User: The target is a YkgJ family cysteine cluster protein from Leptospira: MDLKKIIDKVTGTPVASWLVPLINAYLTHDERTEQDLKKIVNKTGRKIACRPGCTACCKNQSIILSAFEIAGISYYICEILDKEMQNRIVDKLERYTSETMECPFLIDERCSVYPLRPLVCRTFHVLDKECTIQEDVSITRPNDIALPSEETAAHVAFEFLNIPQFGIRTLSQKKKEFKNGIMMKIMSPMHELNWSHLIENIKRFSSNQNS

The starting design is this minibinder: SKEKEIKELMKKGEELMEEFDKVKSKKEKRKLVEQMEQVSQEIIKKSGGNLNPEQKNLLAQMAYHELRV

Here is the predicted structure of the unmutated complex.
């Protein structure tokens, strides 16, 4: 289900208060990053190696995300995915440890939560050569990393900070918090997080959907 | 201290989630969701956005309790 359809589905419900700003941040990111990458390609003559269906980042234990990105993923699993997919994700989450290299949301070589995937899963691109499994491109090929502009990062942050739990109302405050690094401060590696509450929430939701 | 205040806010958040599970009225659930949002705002404010993993987990838990309203 695409992001705009999710906005339409949740409009008028309590979840929209934080979910709509989150989706707007993702939409802003995707639109601006496409333009930033085109500029890099035009300037350098190099090619974006990342393709739809590439899963190298999903197998490298490198994903960081915020509480609200987790909440978005929880919404998608509980409200959009079917019971079979919910059960498969629970099984992977129950086996997920600090040693697990594969993202628990990767199912059948596809991101099961692709529309609401975290910002980092939308941001990181490599030039010329695809990543190999468990390659850390920041070490092996730092000059091959293509990132969105600082301007894009700022506009994404300005949308993200509309999430009411931040309590931020003015553009001036958003600019201050962006410069102070709030977007990185709020993120954690997936393996540092406690997934037991999400597991129990999915199980409770799946049980209530008995066919 | 801010650390002590954040610890008290964390405890309040946990209590709100427990109370949410006990009440059946949508009106009371919505009231508790509003209180959880306020607790989240205060935790973020007092930490300066520099949250540890335990704080991030609690914020996520409170946010997706809203799915149950």
């Amino acid at each position: 289900m695409d992001l705009k359809k999710i906005i339409d589905k949740v409009t008028g419900t309590p979840v929209a208060s934080w979910l709509v700003p989150l989706i707007n941040a993702y939409l802003t990111h995707d639109e601006r990053t496409e333009q930033d990458l085109k500029k890099i390609v035009n300037k350098t003559g190099r090619k974006i190696a990342c393709r739809p269906g590439c899963t190298a980042c999903c197998k490298n234990q490198s994903i960081i995300l915020s509480a609200f990105e987790i909440a978005g993923i929880s919404y998608y699993i509980c409200e959009i995915l079917d019971k079979e997919m919910q059960n498969r994700i629970v099984d992977k989450l129950e086996r997920y440890t600090s040693e697990t290299m594969e993202c628990p949301f990767l199912i059948d070589e596809r991101c099961s939560v692709y529309p609401l995937r975290p910002l980092v899963c939308r941001t990181f691109h490599v030039l010329d050569k695809e990543c190999t499994i468990q390659e850390d491109v920041s070490i092996t090929r730092p000059n091959d990393i293509a990132l969105p502009s600082e301007e894009t990062a700022a506009h994404v942050a300005f949308e993200f900070l509309n999430i009411p739990q931040f309590g931020i109302r003015t553009l001036s405050q958003k600019k201050k918090e962006f410069k102070n690094g709030i977007m990185m401060k709020i993120m954690s590696p997936m393996h540092e997080l406690n997934w037991s509450h999400l597991i129990e929430n999915i199980k409770r939701f799946s049980s209530n959907q008995n066919s | 201290s801010k650390e002590k205040e954040i610890k008290e806010l964390m405890k309040k958040g946990e209590e709100l989630m427990e109370e949410f599970d006990k009440v059946k009225s949508k009106k009371e659930k919505r009231k508790l969701v509003e209180q959880m949002e306020q607790v989240s705002q205060e935790i973020i404010k007092k930490s300066g956005g520099n949250l540890n993993p335990e704080q991030k987990n609690l914020l996520a838990q409170m946010a997706y309790h809203e799915l149950r309203v």

How does it sit on the target?

Model: All structures and outcomes here are computed, not measured. Binder helix 2 lies along the target's Pro164 to Gly167, with the binder's Ile44 against target Phe68 and Phe166. The following loop passes the target's Lys185. Helix 3 runs from the target's Ile186 and Ser188, past Asn194, His197 and Ala67, to Trp18, Val15 and Tyr75. Each variant edits the template, meaning the best binder so far.

User: What does Gln41→Glu + Gln61→Arg do?

Model: It is predicted to bind more weakly, with no reliable placement on the target. In the template, Gln41 hydrogen-bonds to the target's Pro164 backbone and Gln61 to its His197. Glutamate cannot donate to a backbone carbonyl and arginine is longer than glutamine, so either edit could be responsible.

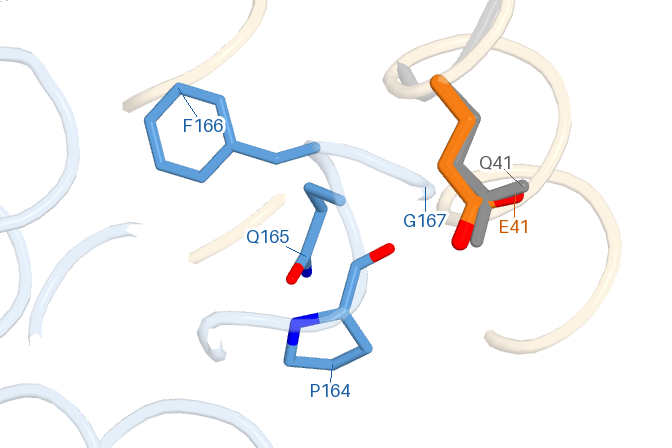
Gln41→Glu overlaid on the template's pose near target Pro164 to Gly167, with the old side chain gray, the new one orange and target residues blue. Only one of the repeated predictions is pictured each time, with dashes for its possible hydrogen bonds; the discussion ignores those that don't recur across predictions.

User: And Asn57→Glu + Ala63→Asp?

Model: The pair is expected to reduce affinity, and its pose is uncertain. Asn57 bonds to the target's Asn194 backbone, while Ala63 grazes target Trp18 and Ala71. A charge beside those nonpolar residues may be costly, but the edits are not separated.

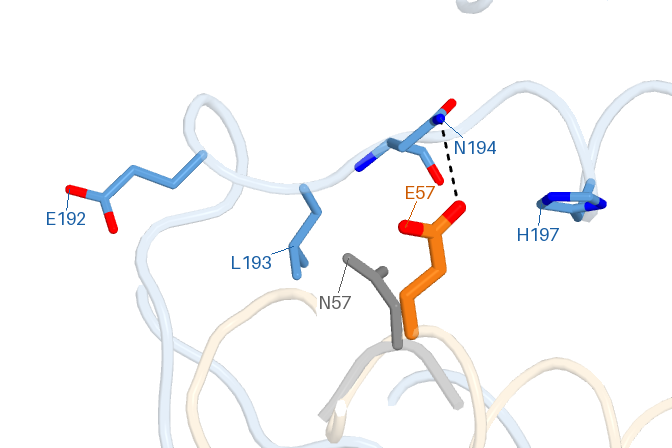
Asn57→Glu beside target Leu193, Asn194 and His197.

User: What about Tyr64→Ala?

Model: Predicted affinity is about unchanged. The tyrosine rests against the target's Ser74, whereas alanine only brushes Ser74 and Asn201. The ring seems to contribute little here.

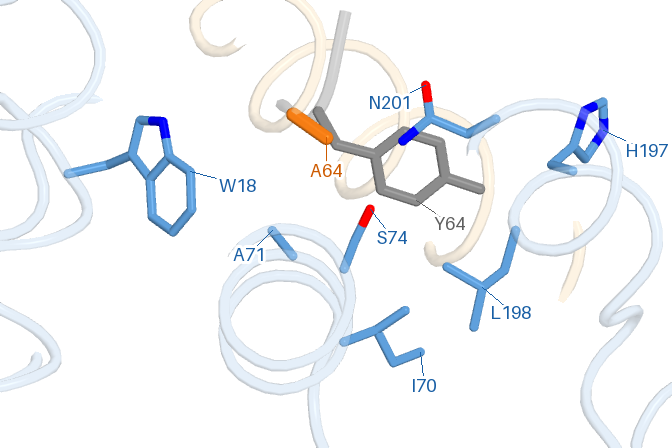
Tyr64→Ala near target Ser74, His197 and Asn201.

User: How does Leu51→Arg + Asn57→Ser fare?

Model: This variant is predicted to bind more weakly and finds no dependable pose. Leu51 just reaches the target's Lys185, where arginine could meet charge repulsion. Serine might also be too short to keep Asn57's bond to the target's Asn194.

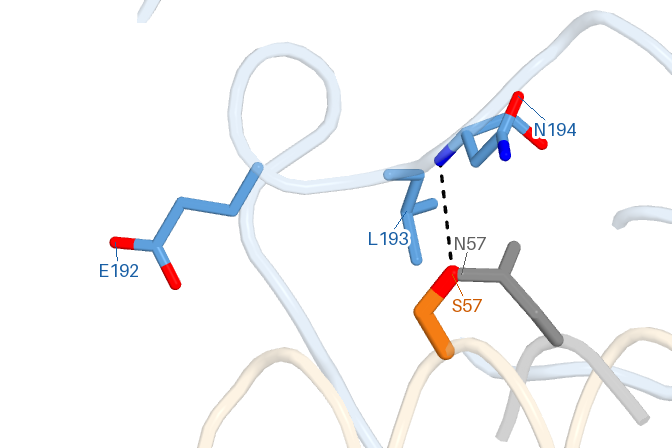
Asn57→Ser near target Glu192, Leu193 and Asn194.

User: And Glu66→Arg + Leu67→Tyr?

Model: Together they are expected to reduce affinity, leaving the binding mode unresolved. Glu66 hydrogen-bonds to the target's Trp18, and Leu67 contacts its Val15 and Tyr75. Arginine's side chain cannot accept a bond from the tryptophan ring, which is one possible cause.

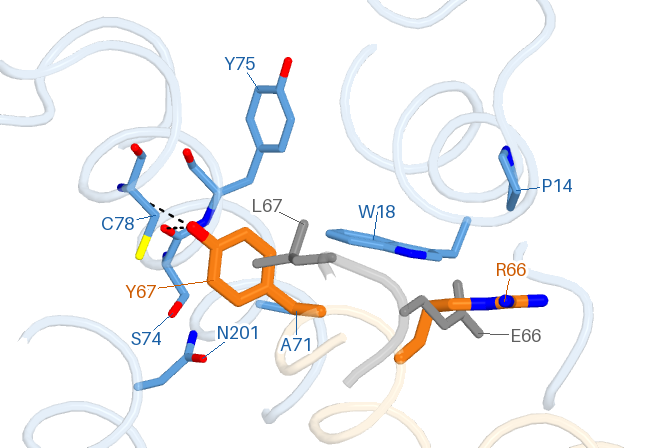
Leu67→Tyr + Glu66→Arg among target Trp18, Ser74 and Tyr75.

User: What happens with Leu59→Lys?

Model: It is predicted to bind more weakly, without a trustworthy pose. Leu59 makes only glancing contact with the target's Ala67, so lost contact explains little. A charge may be unwelcome at this nonpolar spot, or the leucine may support the binder's own fold.

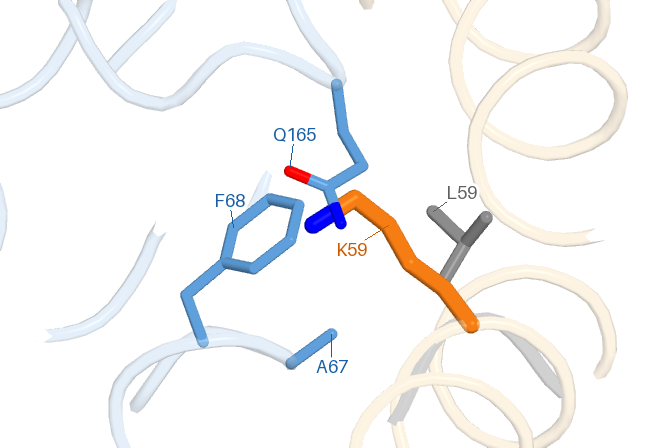
Leu59→Lys overlaid on the template's pose near target Ala67, Phe68 and Gln165.

User: And Asn50→His?

Model: No real change in affinity is expected. Both side chains lie against the target's Lys185, so this loop position appears to accept either.

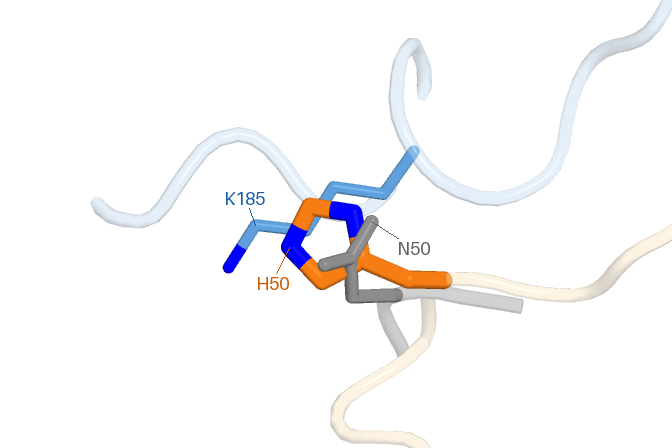
Asn50→His beside target Lys185.

User: How about Leu51→Glu + Leu67→Phe?

Model: The variant is predicted to bind more weakly, and its placement is unclear. Glutamate might seem suited to the target's nearby Lys185, and phenylalanine to its Val15 and Tyr75. Yet both variants with a charge at binder position 51 fall behind, which hints at a nonpolar preference, though each has a second edit.

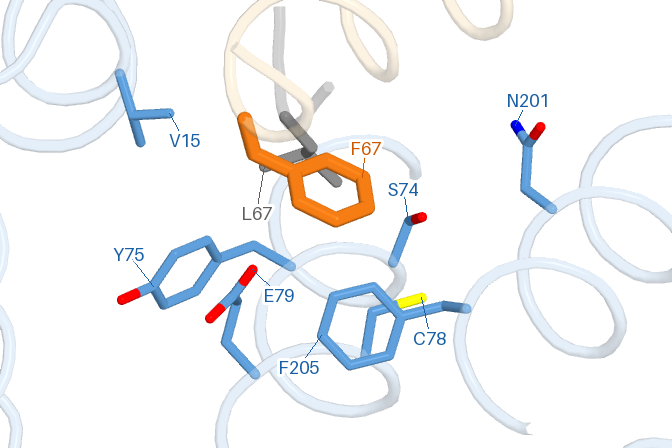
Leu67→Phe among target Val15, Tyr75, Cys78 and Phe205.

User: What does Asn57→Asp + Leu67→Tyr do?

Model: It is predicted to bind much more tightly and becomes the template. Tyr67 keeps leucine's contacts with the target's Val15 and Tyr75, extends to its Cys78 and Glu79, and hydrogen-bonds to its Ser74 and Asn201. Asp57 trades the bond to the target's Asn194 for one to His197, and binder Glu66 settles against target Trp18. Neither edit can take sole credit, but Tyr67's presence makes Arg66 the likelier problem in the earlier pair.

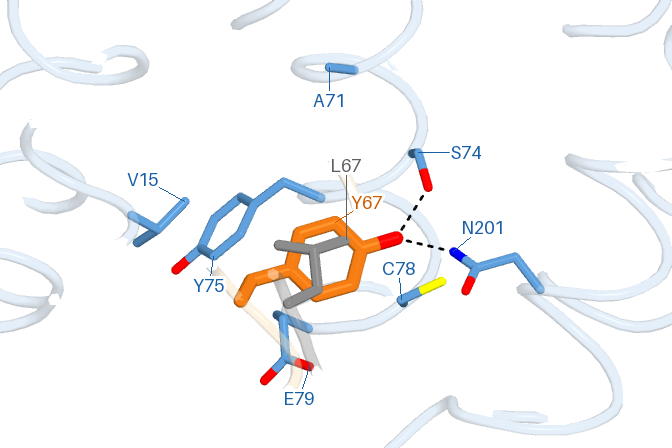
Leu67→Tyr among target Val15, Ser74, Tyr75 and Asn201.

User: And Glu8→Lys?

Model: This edit is expected to enhance affinity, and it joins the template. Position 8 lies in helix 1 and makes no lasting contact with the target as either residue, so the contacts don't explain the gain. An effect on overall charge or helix stability is possible.

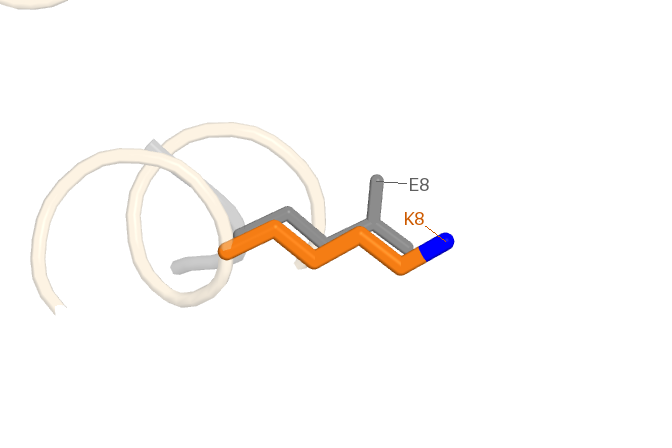
Glu8→Lys, with no target residue close enough to be drawn.

User: What about Glu37→Leu + Asp57→Glu?

Model: These edits are expected to reduce affinity. Leu37 stays against the target's Pro164 and Gln165 but loses glutamate's hydrogen bond to its Ser17. Asp57 only skims the target's Asn194 and His197 in this template's model, whereas Glu57 reaches target Leu193 and bonds to the Asn194 backbone. Binder Glu66 also loses target Val15. The losses may outweigh the new contacts, but the cause is not isolated.

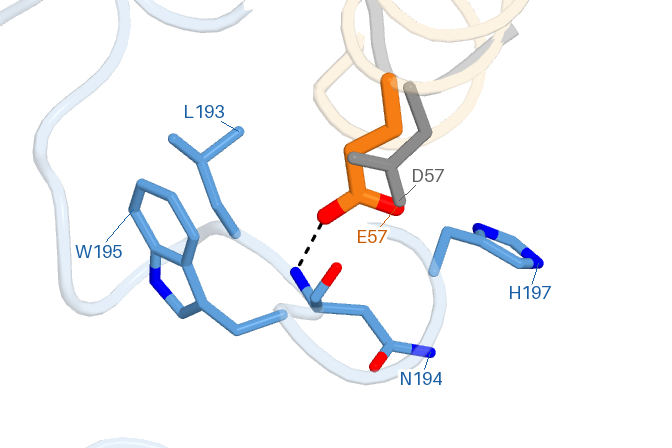
Asp57→Glu near target Leu193, Asn194 and His197.

User: And Ile44→Val + Tyr67→Lys?

Model: This one is predicted to bind far more weakly, with no credible pose. Valine offers less bulk than Ile44 to the target's Phe68, Gln165 and Phe166. Lysine removes Tyr67's ring and hydroxyl, and would bring a charge toward the target's Val15 and Tyr75. Either hydrophobic patch could suffer.

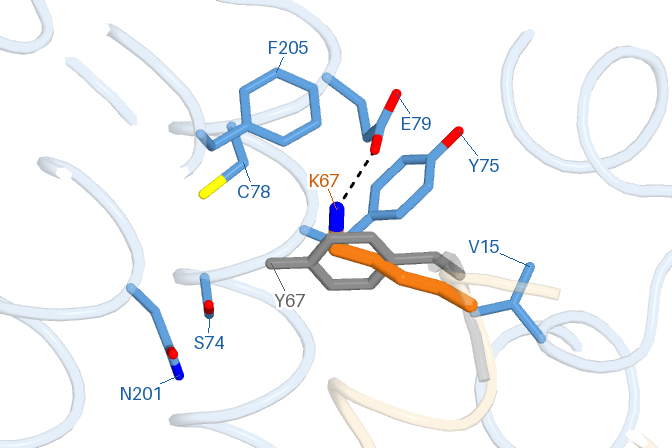
Tyr67→Lys among target Val15, Tyr75, Glu79 and Phe205.

User: How does Lys56→Asn fare?

Model: It is expected to enhance affinity greatly and is carried into the template. Asparagine keeps lysine's hydrogen bonds to the target's Ser188 and Ile186 backbone, drops the one to its Met187, and adds contact with its Ala67. The shorter side chain seems to let the neighboring loop settle. Binder Leu51 now meets the target's Ile186 and forms a backbone-to-backbone bond with its Lys185, which binder Asn50 leaves. The binder's Pro53 also gains target Ser188.

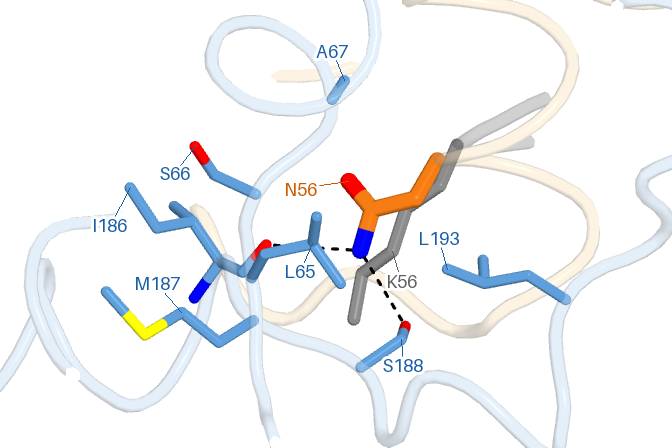
Lys56→Asn among target Ala67, Ile186, Met187 and Ser188.

User: And Asp57→Leu + Ala60→Leu?

Model: The pair is predicted to bind much more weakly, and no convincing pose emerges. In this template Asp57 bonds to the target's Asn194 backbone, which a leucine side chain cannot do. Ala60 fits against the target's Ala67 and Ile70, where leucine may be too large.

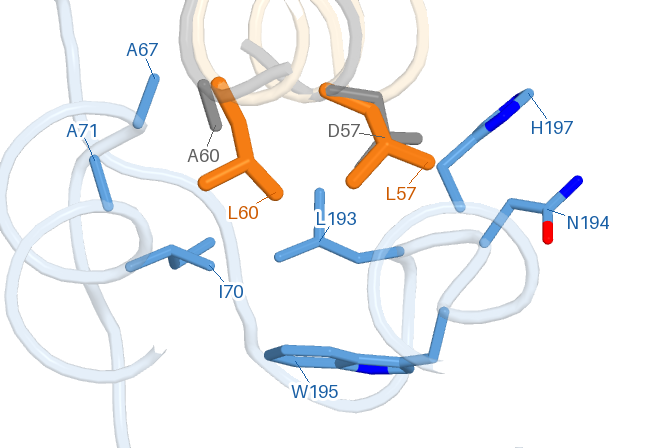
Ala60→Leu + Asp57→Leu near target Ala67, Ile70 and Asn194.

User: What does Tyr67→Leu do?

Model: Affinity is predicted to stay about level, so the template keeps tyrosine. Leucine still touches the target's Val15, Tyr75 and Glu79, but loses the bonds to its Ser74 and Asn201. Binder Tyr64 gains target Cys78, and binder Glu66 gives up target Val15 while bonding to Gln165. Tyrosine's hydrogen bonds therefore look dispensable in this background, another reason not to credit it alone for the earlier gain.

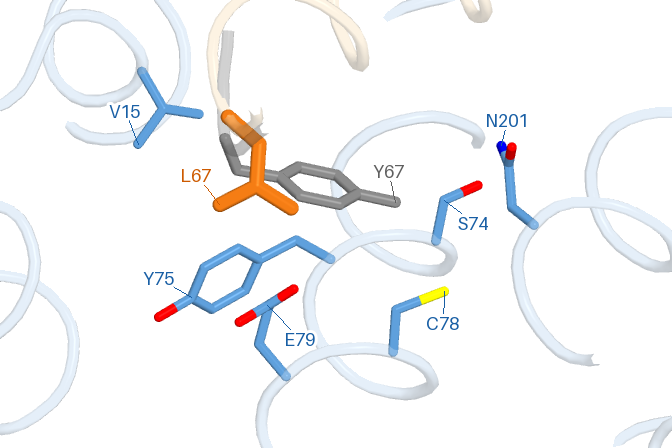
Tyr67→Leu among target Val15, Ser74, Tyr75 and Glu79.

User: And Gln41→Lys?

Model: Little difference in affinity is expected. Lysine lies along the target's Pro164 and Gln165, but loses glutamine's bond to the Pro164 backbone and approaches the like-charged target Arg169. Binder Glu37 gains target Gln165, while binder Glu66 loses target Pro14 and Val15. Gln41's hydrogen bond appears optional, so its loss alone probably doesn't explain the Glu41 variant.

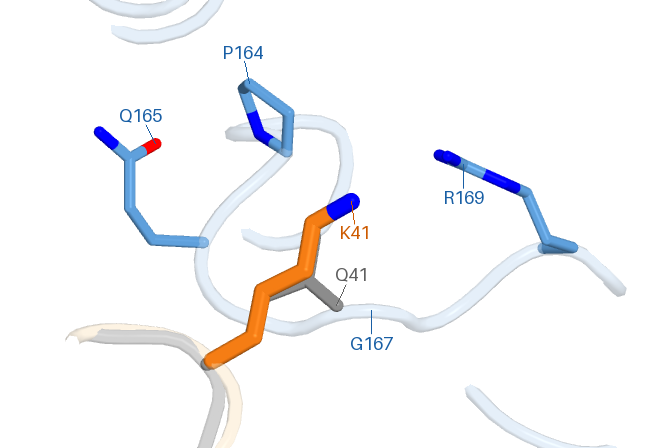
Gln41→Lys near target Pro164, Gln165 and Arg169.

User: What about Glu37→Phe + Leu51→Phe?

Model: The variant is predicted to bind about as tightly as the template, which stays. Phe37 exchanges the bond to the target's Ser17 for contact with its Pro164 and Gln165, so that bond doesn't look essential. Phe51 retains leucine's backbone bond to target Lys185 and contact with Ile186. Elsewhere, binder Glu66 gains a bond to the target's Ser17 backbone, and binder Leu59 loses target Ala67.

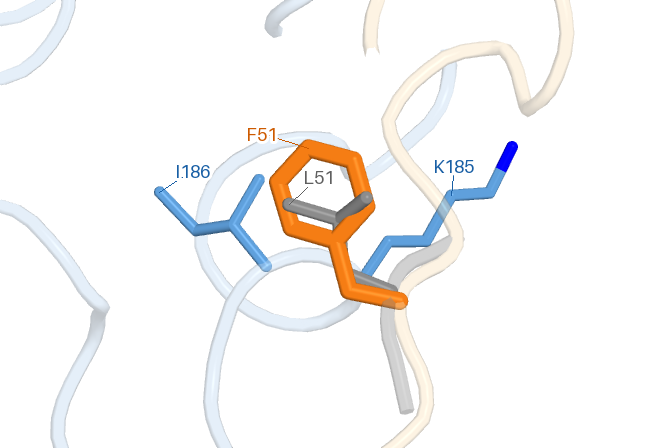
Leu51→Phe beside target Lys185 and Ile186.

User: And Ser40→Asp + Tyr64→Gln?

Model: Expected affinity hardly moves, and neither edit is kept. Asp40 touches the target's Gln165 as serine does. Gln64 replaces tyrosine's bond to the target's His197 backbone with bonds to its Ser74 and Asn201. Binder Arg68 gains target Arg204, while binder Leu59 loses target Ala67. As with alanine, position 64 seems to manage without a ring.

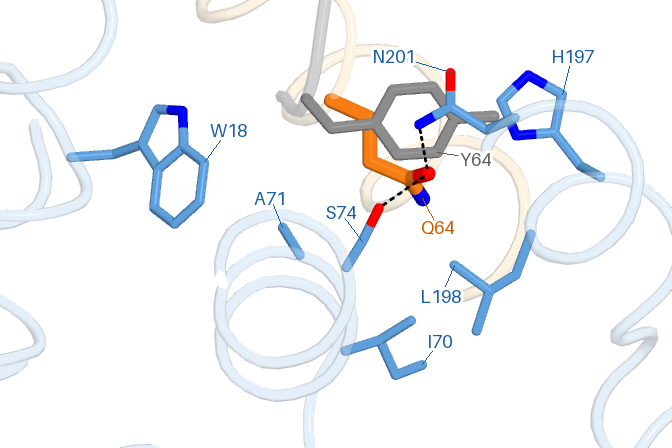
Tyr64→Gln near target Ala71, Ser74, His197 and Asn201.

User: Which design is best overall?

Model: It carries Glu8→Lys + Lys56→Asn + Asn57→Asp + Leu67→Tyr and is predicted to bind much more tightly than the start, with a confidently modelled interface. Its sequence is: SKEKEIKKLMKKGEELMEEFDKVKSKKEKRKLVEQMEQVSQEIIKKSGGNLNPEQNDLLAQMAYHEYRV

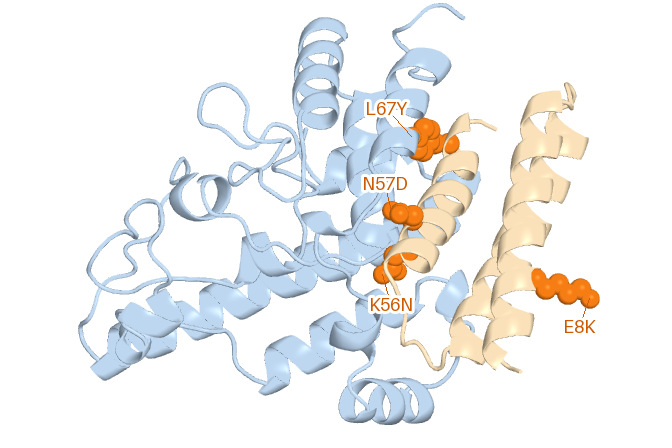
The final complex, with the target pale blue, the binder pale orange and side chains that differ from the start as orange spheres.

User: What does this target want from a binder?

Model: The predictions favor an interface carried by helix 3 and the loop before it. The clearest preference is asparagine over lysine at binder position 56, bonding to the target's Ile186 and Ser188 while the loop pairs with the target's backbone. Position 51 suits leucine or phenylalanine against target Ile186. Aspartate does well at 57, near target Asn194 and His197, though it arrives as part of a pair. Position 67 takes tyrosine or leucine against target Val15 and Tyr75. Away from the interface, lysine is favored at 8 for unclear reasons.

On evidence from paired edits only, the predictions also favor keeping the binder's Ile44 against the target's phenylalanines, small Ala60 and Ala63, Gln61 at target His197, and Glu66 at target Trp18. Binder positions 37, 40, 41, 50 and 64 tolerate at least some substitutions.

Lysine at 59 is the clearest thing to avoid. Charges at 51 and 63, lysine or phenylalanine at 67, arginine at 61 or 66, glutamate at 41, and leucine at 57 or 60 are also suspect, though each appears only alongside another edit.